The target was tRNA-specific adenosine deaminase from Verrucomicrobiota.

Target sequence: MEAGAEDIRWMEAALEQARSAAEKGEVPVGALVVCGSRIVGQGGNSMELFRDALAHAEMQALREAQARIGDWRLEGCTLYVTKEPCPMCAGAALQTRISRIVYGLADPRFGAVESRWRLCEGTNRRVDVSGGLLAGESLALLQRFFTAVRRRKKSVASARAARYLGSRFYGG

Starting nanobody, numbered sequentially along its chain: QVQLQESGGGLVQAGGSLRLSCAASGNTISVSAMGWYRQAPGKEREFVAAINFGGRTNYADSVKGRFTISRDNAKNTVYLQMNSLKPEDTAVYYCASLSSSYWGQGTQVTVSS

The two are predicted to dock like this:
Amino acid sequence: MEAGAEDIRWMEAALEQARSAAEKGEVPVGALVVCGSRIVGQGGNSMELFRDALAHAEMQALREAQARIGDWRLEGCTLYVTKEPCPMCAGAALQTRISRIVYGLADPRFGAVESRWRLCEGTNRRVDVSGGLLAGESLALLQRFFTAVRRRKKSVASARAARYLGSRFYGG
Amino acid sequence: QVQLQESGGGLVQAGGSLRLSCAASGNTISVSAMGWYRQAPGKEREFVAAINFGGRTNYADSVKGRFTISRDNAKNTVYLQMNSLKPEDTAVYYCASLSSSYWGQGTQVTVSS
Repeated sequence: MEAGAEDIRWMEAALEQARSAAEKGEVPVGALVVCGSRIVGQGGNSMELFRDALAHAEMQALREAQARIGDWRLEGCTLYVTKEPCPMCAGAALQTRISRIVYGLADPRFGAVESRWRLCEGTNRRVDVSGGLLAGESLALLQRFFTAVRRRKKSVASARAARYLGSRFYGG
Repeated sequence: QVQLQESGGGLVQAGGSLRLSCAASGNTISVSAMGWYRQAPGKEREFVAAINFGGRTNYADSVKGRFTISRDNAKNTVYLQMNSLKPEDTAVYYCASLSSSYWGQGTQVTVSS
């Protein structure tokens, strides 16, 4: 199915979650789960806040969606995420039976649905995958975030933040 | 729509205690990450405490050992127990869902010396 005005609207909402994550000192990735034109789950990265490598935006959105729906099966739902899902999050989308994944910025190093791996292919359930939606906006947000982290690294107050720049494996 | 309502603030003497409550509707806190932030006059809002779905917590260094975040899933309510209060803790305290941009209206905590 082609990306339409509703997909753009949902990705804009996912970008709002990404901006909120940045305000809290997290890599700015945001995610939504939408079923029947209704948001049933949302989230932003919270890995640093909870010291939890599993606390990706997609994971939070999927957990909230399951609770809202009252079922672990999210058939007929779309996962929107501002950056291509990593293998963990792609696997979680498959496990919860998400029908469609729409992502923004491709991830050549860790993207698990089209770029580095294609984990949604060859399964017994069809998952529609679309990428590139508002990718420029996602890129700009990530670039602004990492620029700010580098500037803090050059001051005494930013010594802890320097560890974030060395990792190529992050949420979302 | 997520709605958050804080209560329990007030005036307290240094060394005293308060318990803040945040009643949530429109989300299920048992699977959400929830937090407390505070803003003193003329300062930026700062992180105080957070709790995720699995019960893992984090605290700002300035409150560690004195404040405890907890939740009651049946009441869909998050708490902040504040002990050994200091004048520096004076602020408006906000509850937040960490998976959204929603904030409560805030509750004033004033600690007198």

All structures and binding effects described here were computed, and experiments would be needed to confirm them.

## Trial 1: V31I + R56V

In the binder's CDR1, Val31 lay against target Arg63, Glu64 and Ala67, and its backbone hydrogen-bonded to Gln60. In CDR2, Arg56 rested on target Phe50 and hydrogen-bonded to the backbone of Phe50 and Arg51.

Predicted binding was about the same, so the parent sequence, meaning the best design so far, was kept. The binder shifted, leaving Ile31 without a steady partner and Val56 only grazing Phe50. New contacts from binder Ile29 and Ser32 may have compensated.

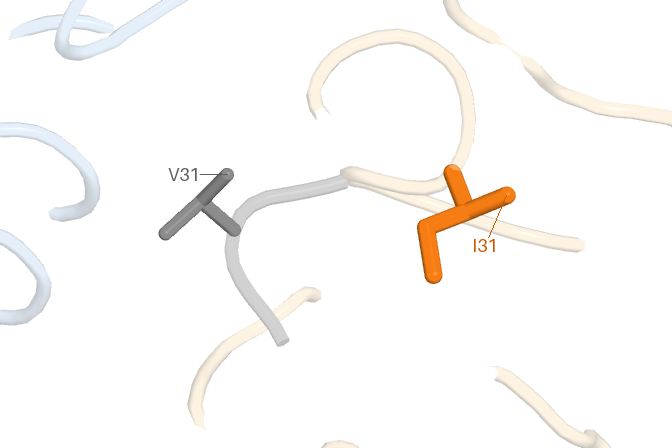
V31I, with the old binder overlaid on the new pose, the old side chain gray and the new orange; target residues, blue in close-ups, were too distant to draw. Dashes in these pictures mark polar contacts in a single prediction; a bond that most other predictions lack is treated as absent in the text.

## Trial 2: G26R

The backbone of Gly26 in CDR1 hydrogen-bonded to target Arg68. The substitution made no appreciable difference to predicted binding. Arg26 lost that bond and brought two positive charges together, a cost perhaps offset by a new bond from the binder's Ser99 backbone to target Gln42.

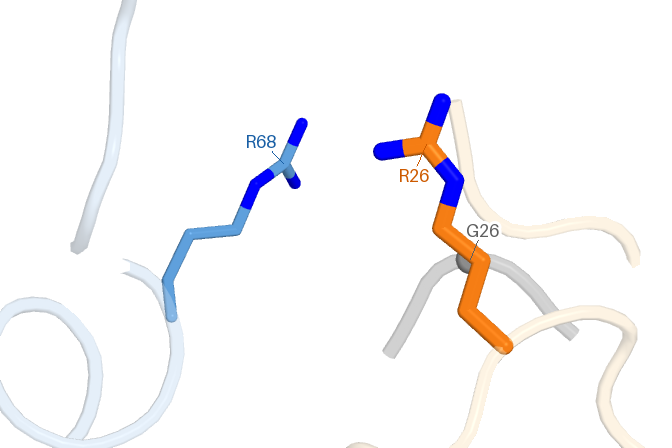
G26R near target Arg68, with the old binder overlaid on the new pose.

## Trial 3: G26S + N58S

This trial replaced Gly26, the partner of target Arg68, along with Asn58 in CDR2, which hydrogen-bonded to target Arg51 and the Leu49 backbone. The variant was predicted to bind about as well as the parent sequence. Ser26 had no lasting contact, but Ser58 kept the Leu49 bond, suggesting that a small polar side chain could do that job.

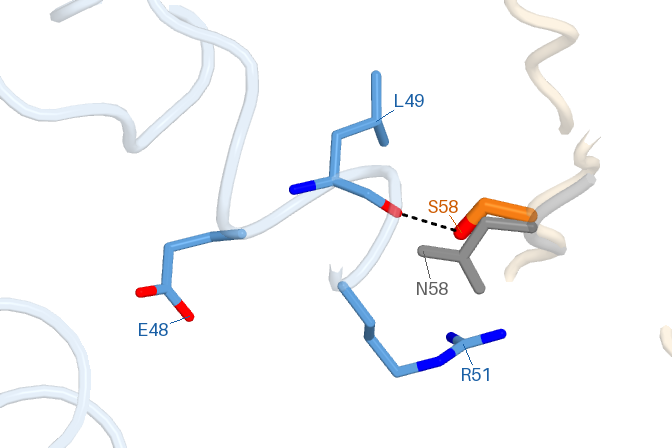
N58S with target Glu48, Leu49 and Arg51.

## Trial 4: G26V

Gly26, bonded to target Arg68, became a branched, nonpolar valine. Predicted binding stayed level. Val26 found no steady partner, and since every replacement here had lost the Arg68 bond without evident cost, that bond seemed dispensable.

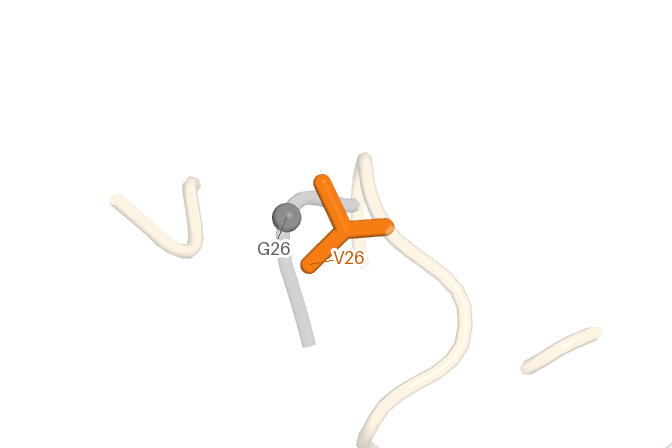
G26V, with the old binder overlaid on the new pose and no target residue near enough to draw.

## Trial 5: V31A

Binder Val31, which touched target Arg63, Glu64 and Ala67, was trimmed to alanine. This design was predicted to bind better and became the parent sequence.

Ala31 kept the backbone bond to Gln60 and the contacts with Arg63 and Glu64. Binder Thr28 took over the Ala67 contact, and the Thr57 backbone bonded to target Arg51. Packing against target Lys24 was lost, but so was a like-charge approach between binder Lys64 and target Arg51. The smaller side chain probably let CDR1 settle more comfortably against the target helix.

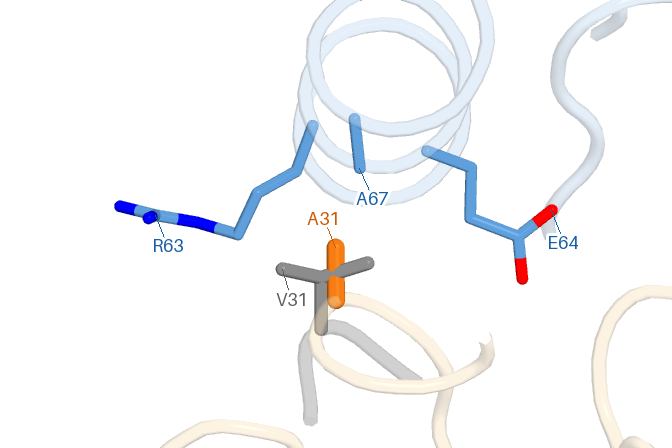
V31A with target Arg63, Glu64 and Ala67.

## Trial 6: I51D + N58V

Binder Ile51 only brushed target Phe50, whereas Asn58 lay against target Leu49 and bonded to its backbone. Together, the substitutions were predicted to worsen binding. Val58 touched Leu49 and Phe50 but had no polar group for the hydrogen bond, and the binder's Thr57 bond also disappeared. Asp51 stayed peripheral, though its charge may have disturbed the nanobody's own packing. Either change could have been responsible.

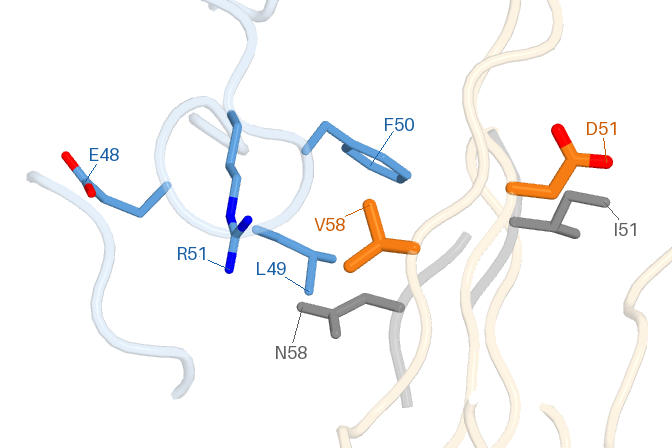
I51D + N58V with target Glu48, Leu49, Phe50 and Arg51.

## Trial 7: A31V + S99V

Binder Ala31 sat against target Arg63 and Glu64. Ser99 in CDR3 touched target Gln42 and hydrogen-bonded to Glu64 and, through its backbone, Gln17. With both valines, the design was predicted to bind worse. Val99 reached target Gly44 and Gln60 but lacked the hydroxyl to bond with Glu64. That loss and the reversal of V31A were both plausible causes.

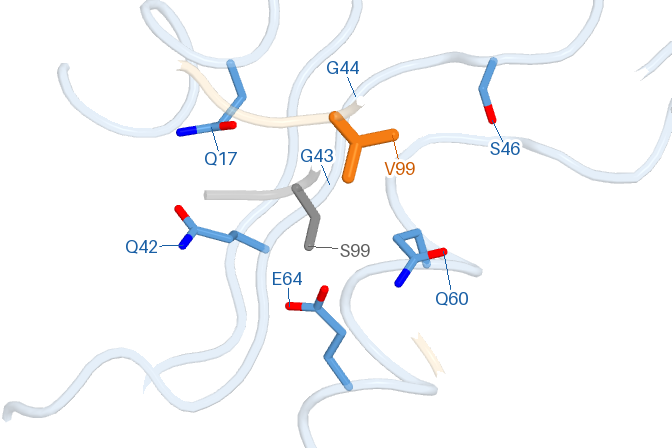
S99V amid target residues including Gln17, Gln42, Gly44, Gln60 and Glu64.

## Trial 8: N27W + S100T

Binder Asn27 leaned on target Arg68, while Ser100 scarcely reached target Gln17 and Gln42. The prediction showed no clear change in binding. Trp27 covered Glu64 as well as Arg68, and Thr100 met Gln42, but neighbouring binder residues Thr28 and Ser99 lost contacts. The added bulk apparently traded one interaction for another.

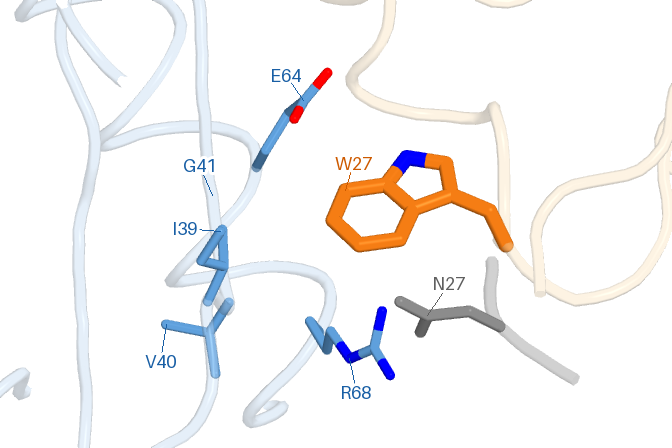
N27W with target Ile39, Val40, Gly41, Glu64 and Arg68.

## Trial 9: T28L + F53V

Binder Thr28 and Phe53 contacted target Ala67 and Arg63, respectively. Worse binding was predicted for this pair. Leu28 left Ala67 and only skimmed Arg68. Val53 still reached Arg63, but binder Ala31 no longer did, so looser packing along the helix was a possible cause.

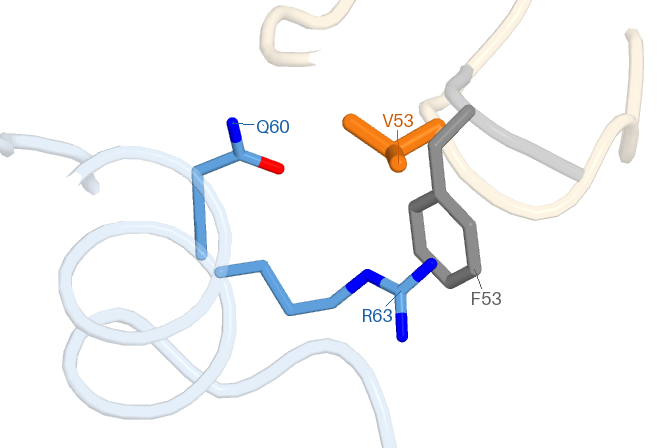
F53V with target Gln60 and Arg63.

## Trial 10: N52I

Asn52 in CDR2 lay against target Phe50. The isoleucine variant was predicted to bind far worse. No reliable pose emerged, so contacts could not explain the result. A nonpolar residue might seem suited to an aromatic neighbour, but the loop may have depended on asparagine's shape or polarity.

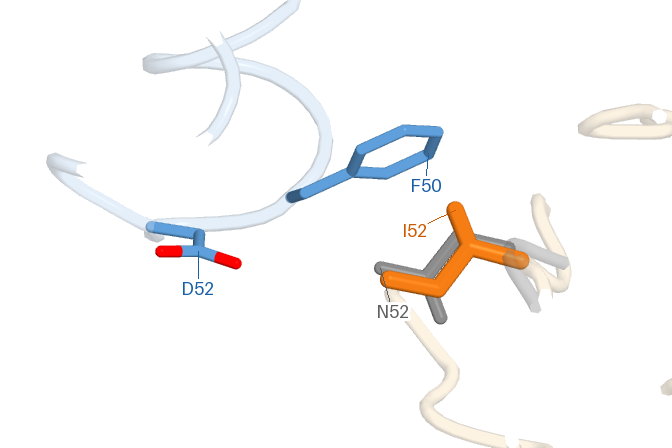
N52I with target Phe50 and Asp52.

## Trial 11: S30L + N58R

Binder Ser30 made only glancing contact with target Ala67, and Asn58 held the backbone of target Leu49. Predicted binding became much worse. Leu30 had no steady partner. Arg58 preserved the Leu49 bond but placed a positive charge near target Arg51, which lost its bond to binder Thr57. Repulsion probably contributed, although this trial did not separate the substitutions.

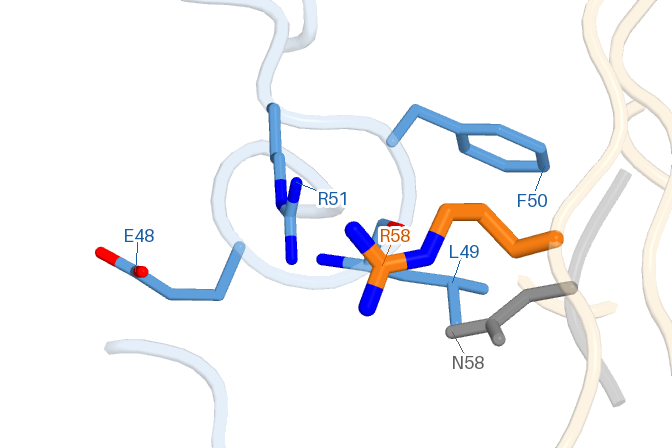
N58R with target Glu48, Leu49, Phe50 and Arg51.

## Trial 12: A33D

Ala33 in CDR1 rested against target Phe50. With aspartate there, the nanobody was predicted to bind better, and A33D joined V31A in the parent sequence. Asp33 touched the same ring and gained no new partner, so the contacts did not explain the improvement. Its carboxylate may have suited the polar surroundings of target Ser46 and Gln60.

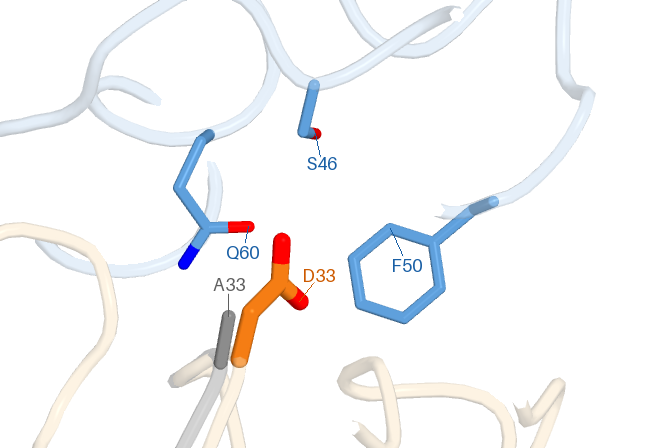
A33D with target Ser46, Phe50 and Gln60.

## Trial 13: R56W + L98E

Binder Arg56 and Leu98 both lay against target Phe50. Arg56 also bonded to the backbone of Phe50 and Arg51, and the Leu98 backbone bonded to target Lys24.

This variant was predicted to bind far worse. Glu98 formed a salt bridge with Lys24 and touched target Leu49, but left Phe50. Trp56 lost the backbone bonds and hardly reached the ring. The new charge pair apparently could not repay the losses around Phe50.

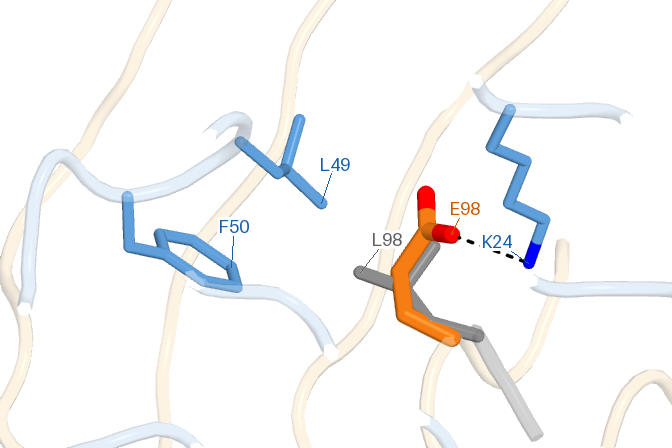
L98E with target Lys24, Leu49 and Phe50.

## Trial 14: S32L + S100G

Binder Ser32 hydrogen-bonded to target Glu64, while Ser100 had no stable contact. Better binding was predicted, and both substitutions entered the parent sequence.

The pose shifted, with Leu32 lying against Glu64 and Gly100 just brushing target Gln42. New hydrogen bonds joined binder Asp33 to target Gln60, Asn27 to the target Ala67 backbone, and the Ser99 backbone to Gln42. Binder Ala31 gave up its Gln60 bond and its packing against Arg63. Leucine's bulk and glycine's flexibility may together have allowed this new fit.

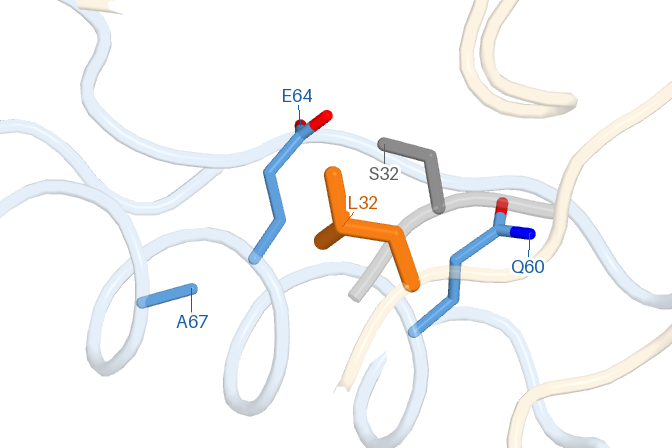
S32L with target Gln60, Glu64 and Ala67.

## Trial 15: A31V

Binder Ala31 now only grazed target Arg63 and Ala67. Restoring valine gave a design predicted to bind worse. Val31 made the same faint contacts, which left the cause unclear, but the preference for alanine agreed with trial 5.

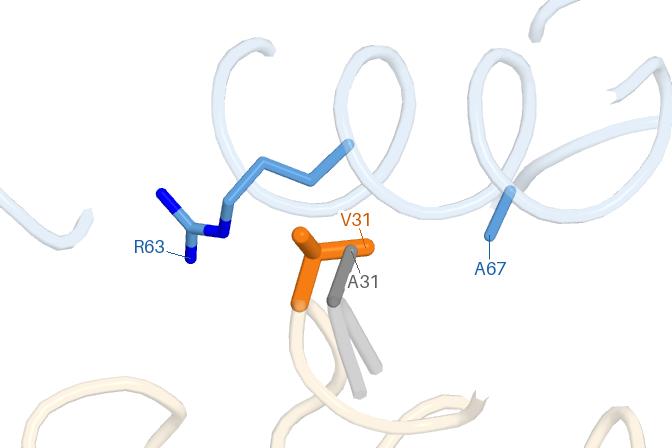
A31V with target Arg63 and Ala67.

## Trial 16: D33H + Y102R

Binder Asp33 touched target Phe50 and bonded to Gln60, while Tyr102 in CDR3 lay at the fringe of target Glu64 and Arg68. The pair was predicted to make binding far worse. His33 kept both partners, and Arg102 had no steady one. The binder shifted and lost hydrogen bonds to target Ala67 and Gln42, a likely cost that could not be assigned to either substitution alone.

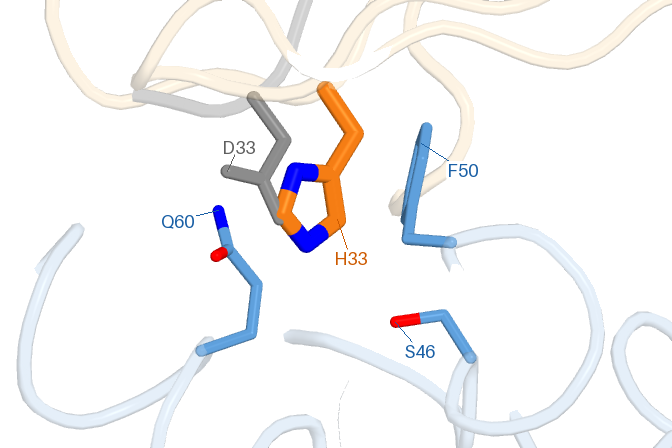
D33H with target Ser46, Phe50 and Gln60.

## Trial 17: N58R

Binder Asn58, still bonded to the backbone of target Leu49, was this time replaced alone. The design was predicted to bind worse. Arg58 kept the bond and spread across Leu49, Phe50 and Arg51, while binder Ala50 lost touch with Leu49. As in trial 11, repulsion from target Arg51 probably outweighed the added contact.

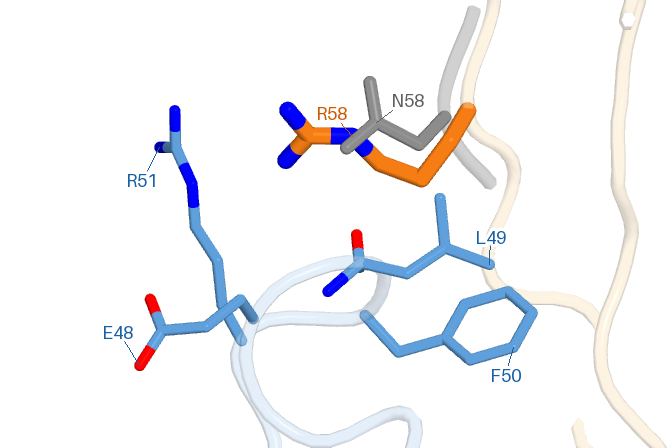
N58R beside target Glu48, Leu49, Phe50 and Arg51.

## Trial 18: G100S

Binder Gly100 lightly touched target Gln42. With serine restored, predicted binding was worse. Ser100 itself made little contact, but binder Asn27, Ser99 and Ser101 lost hydrogen bonds to target Ala67, Gln42 and Glu64, respectively. This reversal isolated a benefit of glycine, probably backbone freedom that helped position its neighbours.

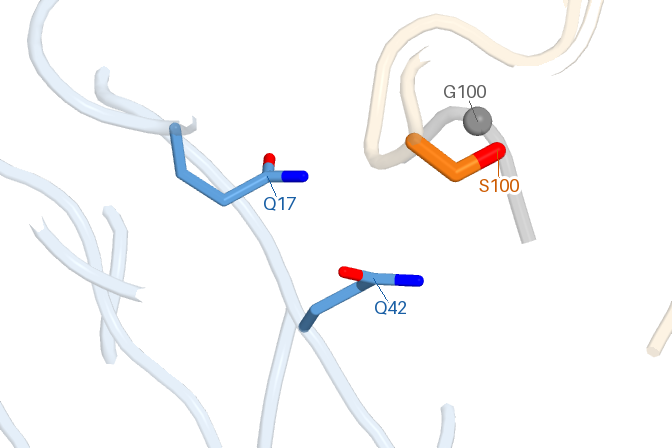
G100S with target Gln17 and Gln42.

## What the predictions favored

The best design came from trial 14 and carried V31A + S32L + A33D + S100G. Its interface was modelled with confidence, and it was predicted to bind far better than the starting nanobody.

Final sequence: QVQLQESGGGLVQAGGSLRLSCAASGNTISALDMGWYRQAPGKEREFVAAINFGGRTNYADSVKGRFTISRDNAKNTVYLQMNSLKPEDTAVYYCASLSGSYWGQGTQVTVSS

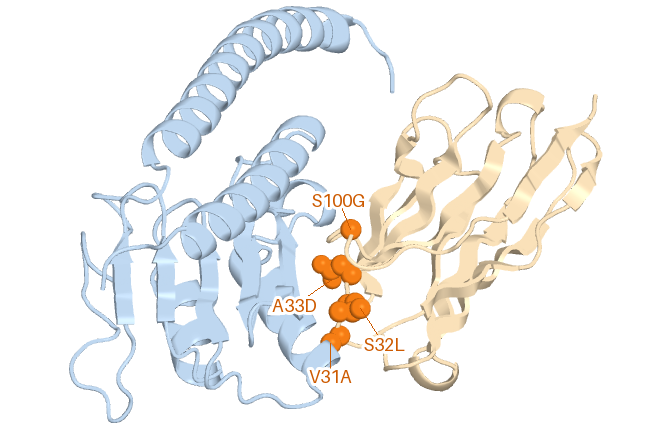
The final complex, with the target pale blue, the binder pale orange and side chains that differed from the start as orange spheres.

Much of the modelled interface surrounded target Leu49 and Phe50, which met binder Asp33, Phe47, Ala50, Asn52, Arg56, Asn58 and Leu98. Here the predictions favored aspartate at 33, asparagine at 52, and an uncharged polar residue at 58 able to bond with the Leu49 backbone.

Along the target helix from Gln60 to Ala67, they favored a small alanine at binder position 31, with Asn27 hydrogen-bonding and Leu32 and Phe53 supplying nonpolar contact, although S32L was never tested alone. In CDR3, they favored a flexible Gly100 between Ser99 and Ser101, which bonded to target Gln42 and Glu64.

The predictions argued against valine at binder position 31, isoleucine at 52, a positive charge at 58, and giving up contact with target Phe50 in exchange for a salt bridge.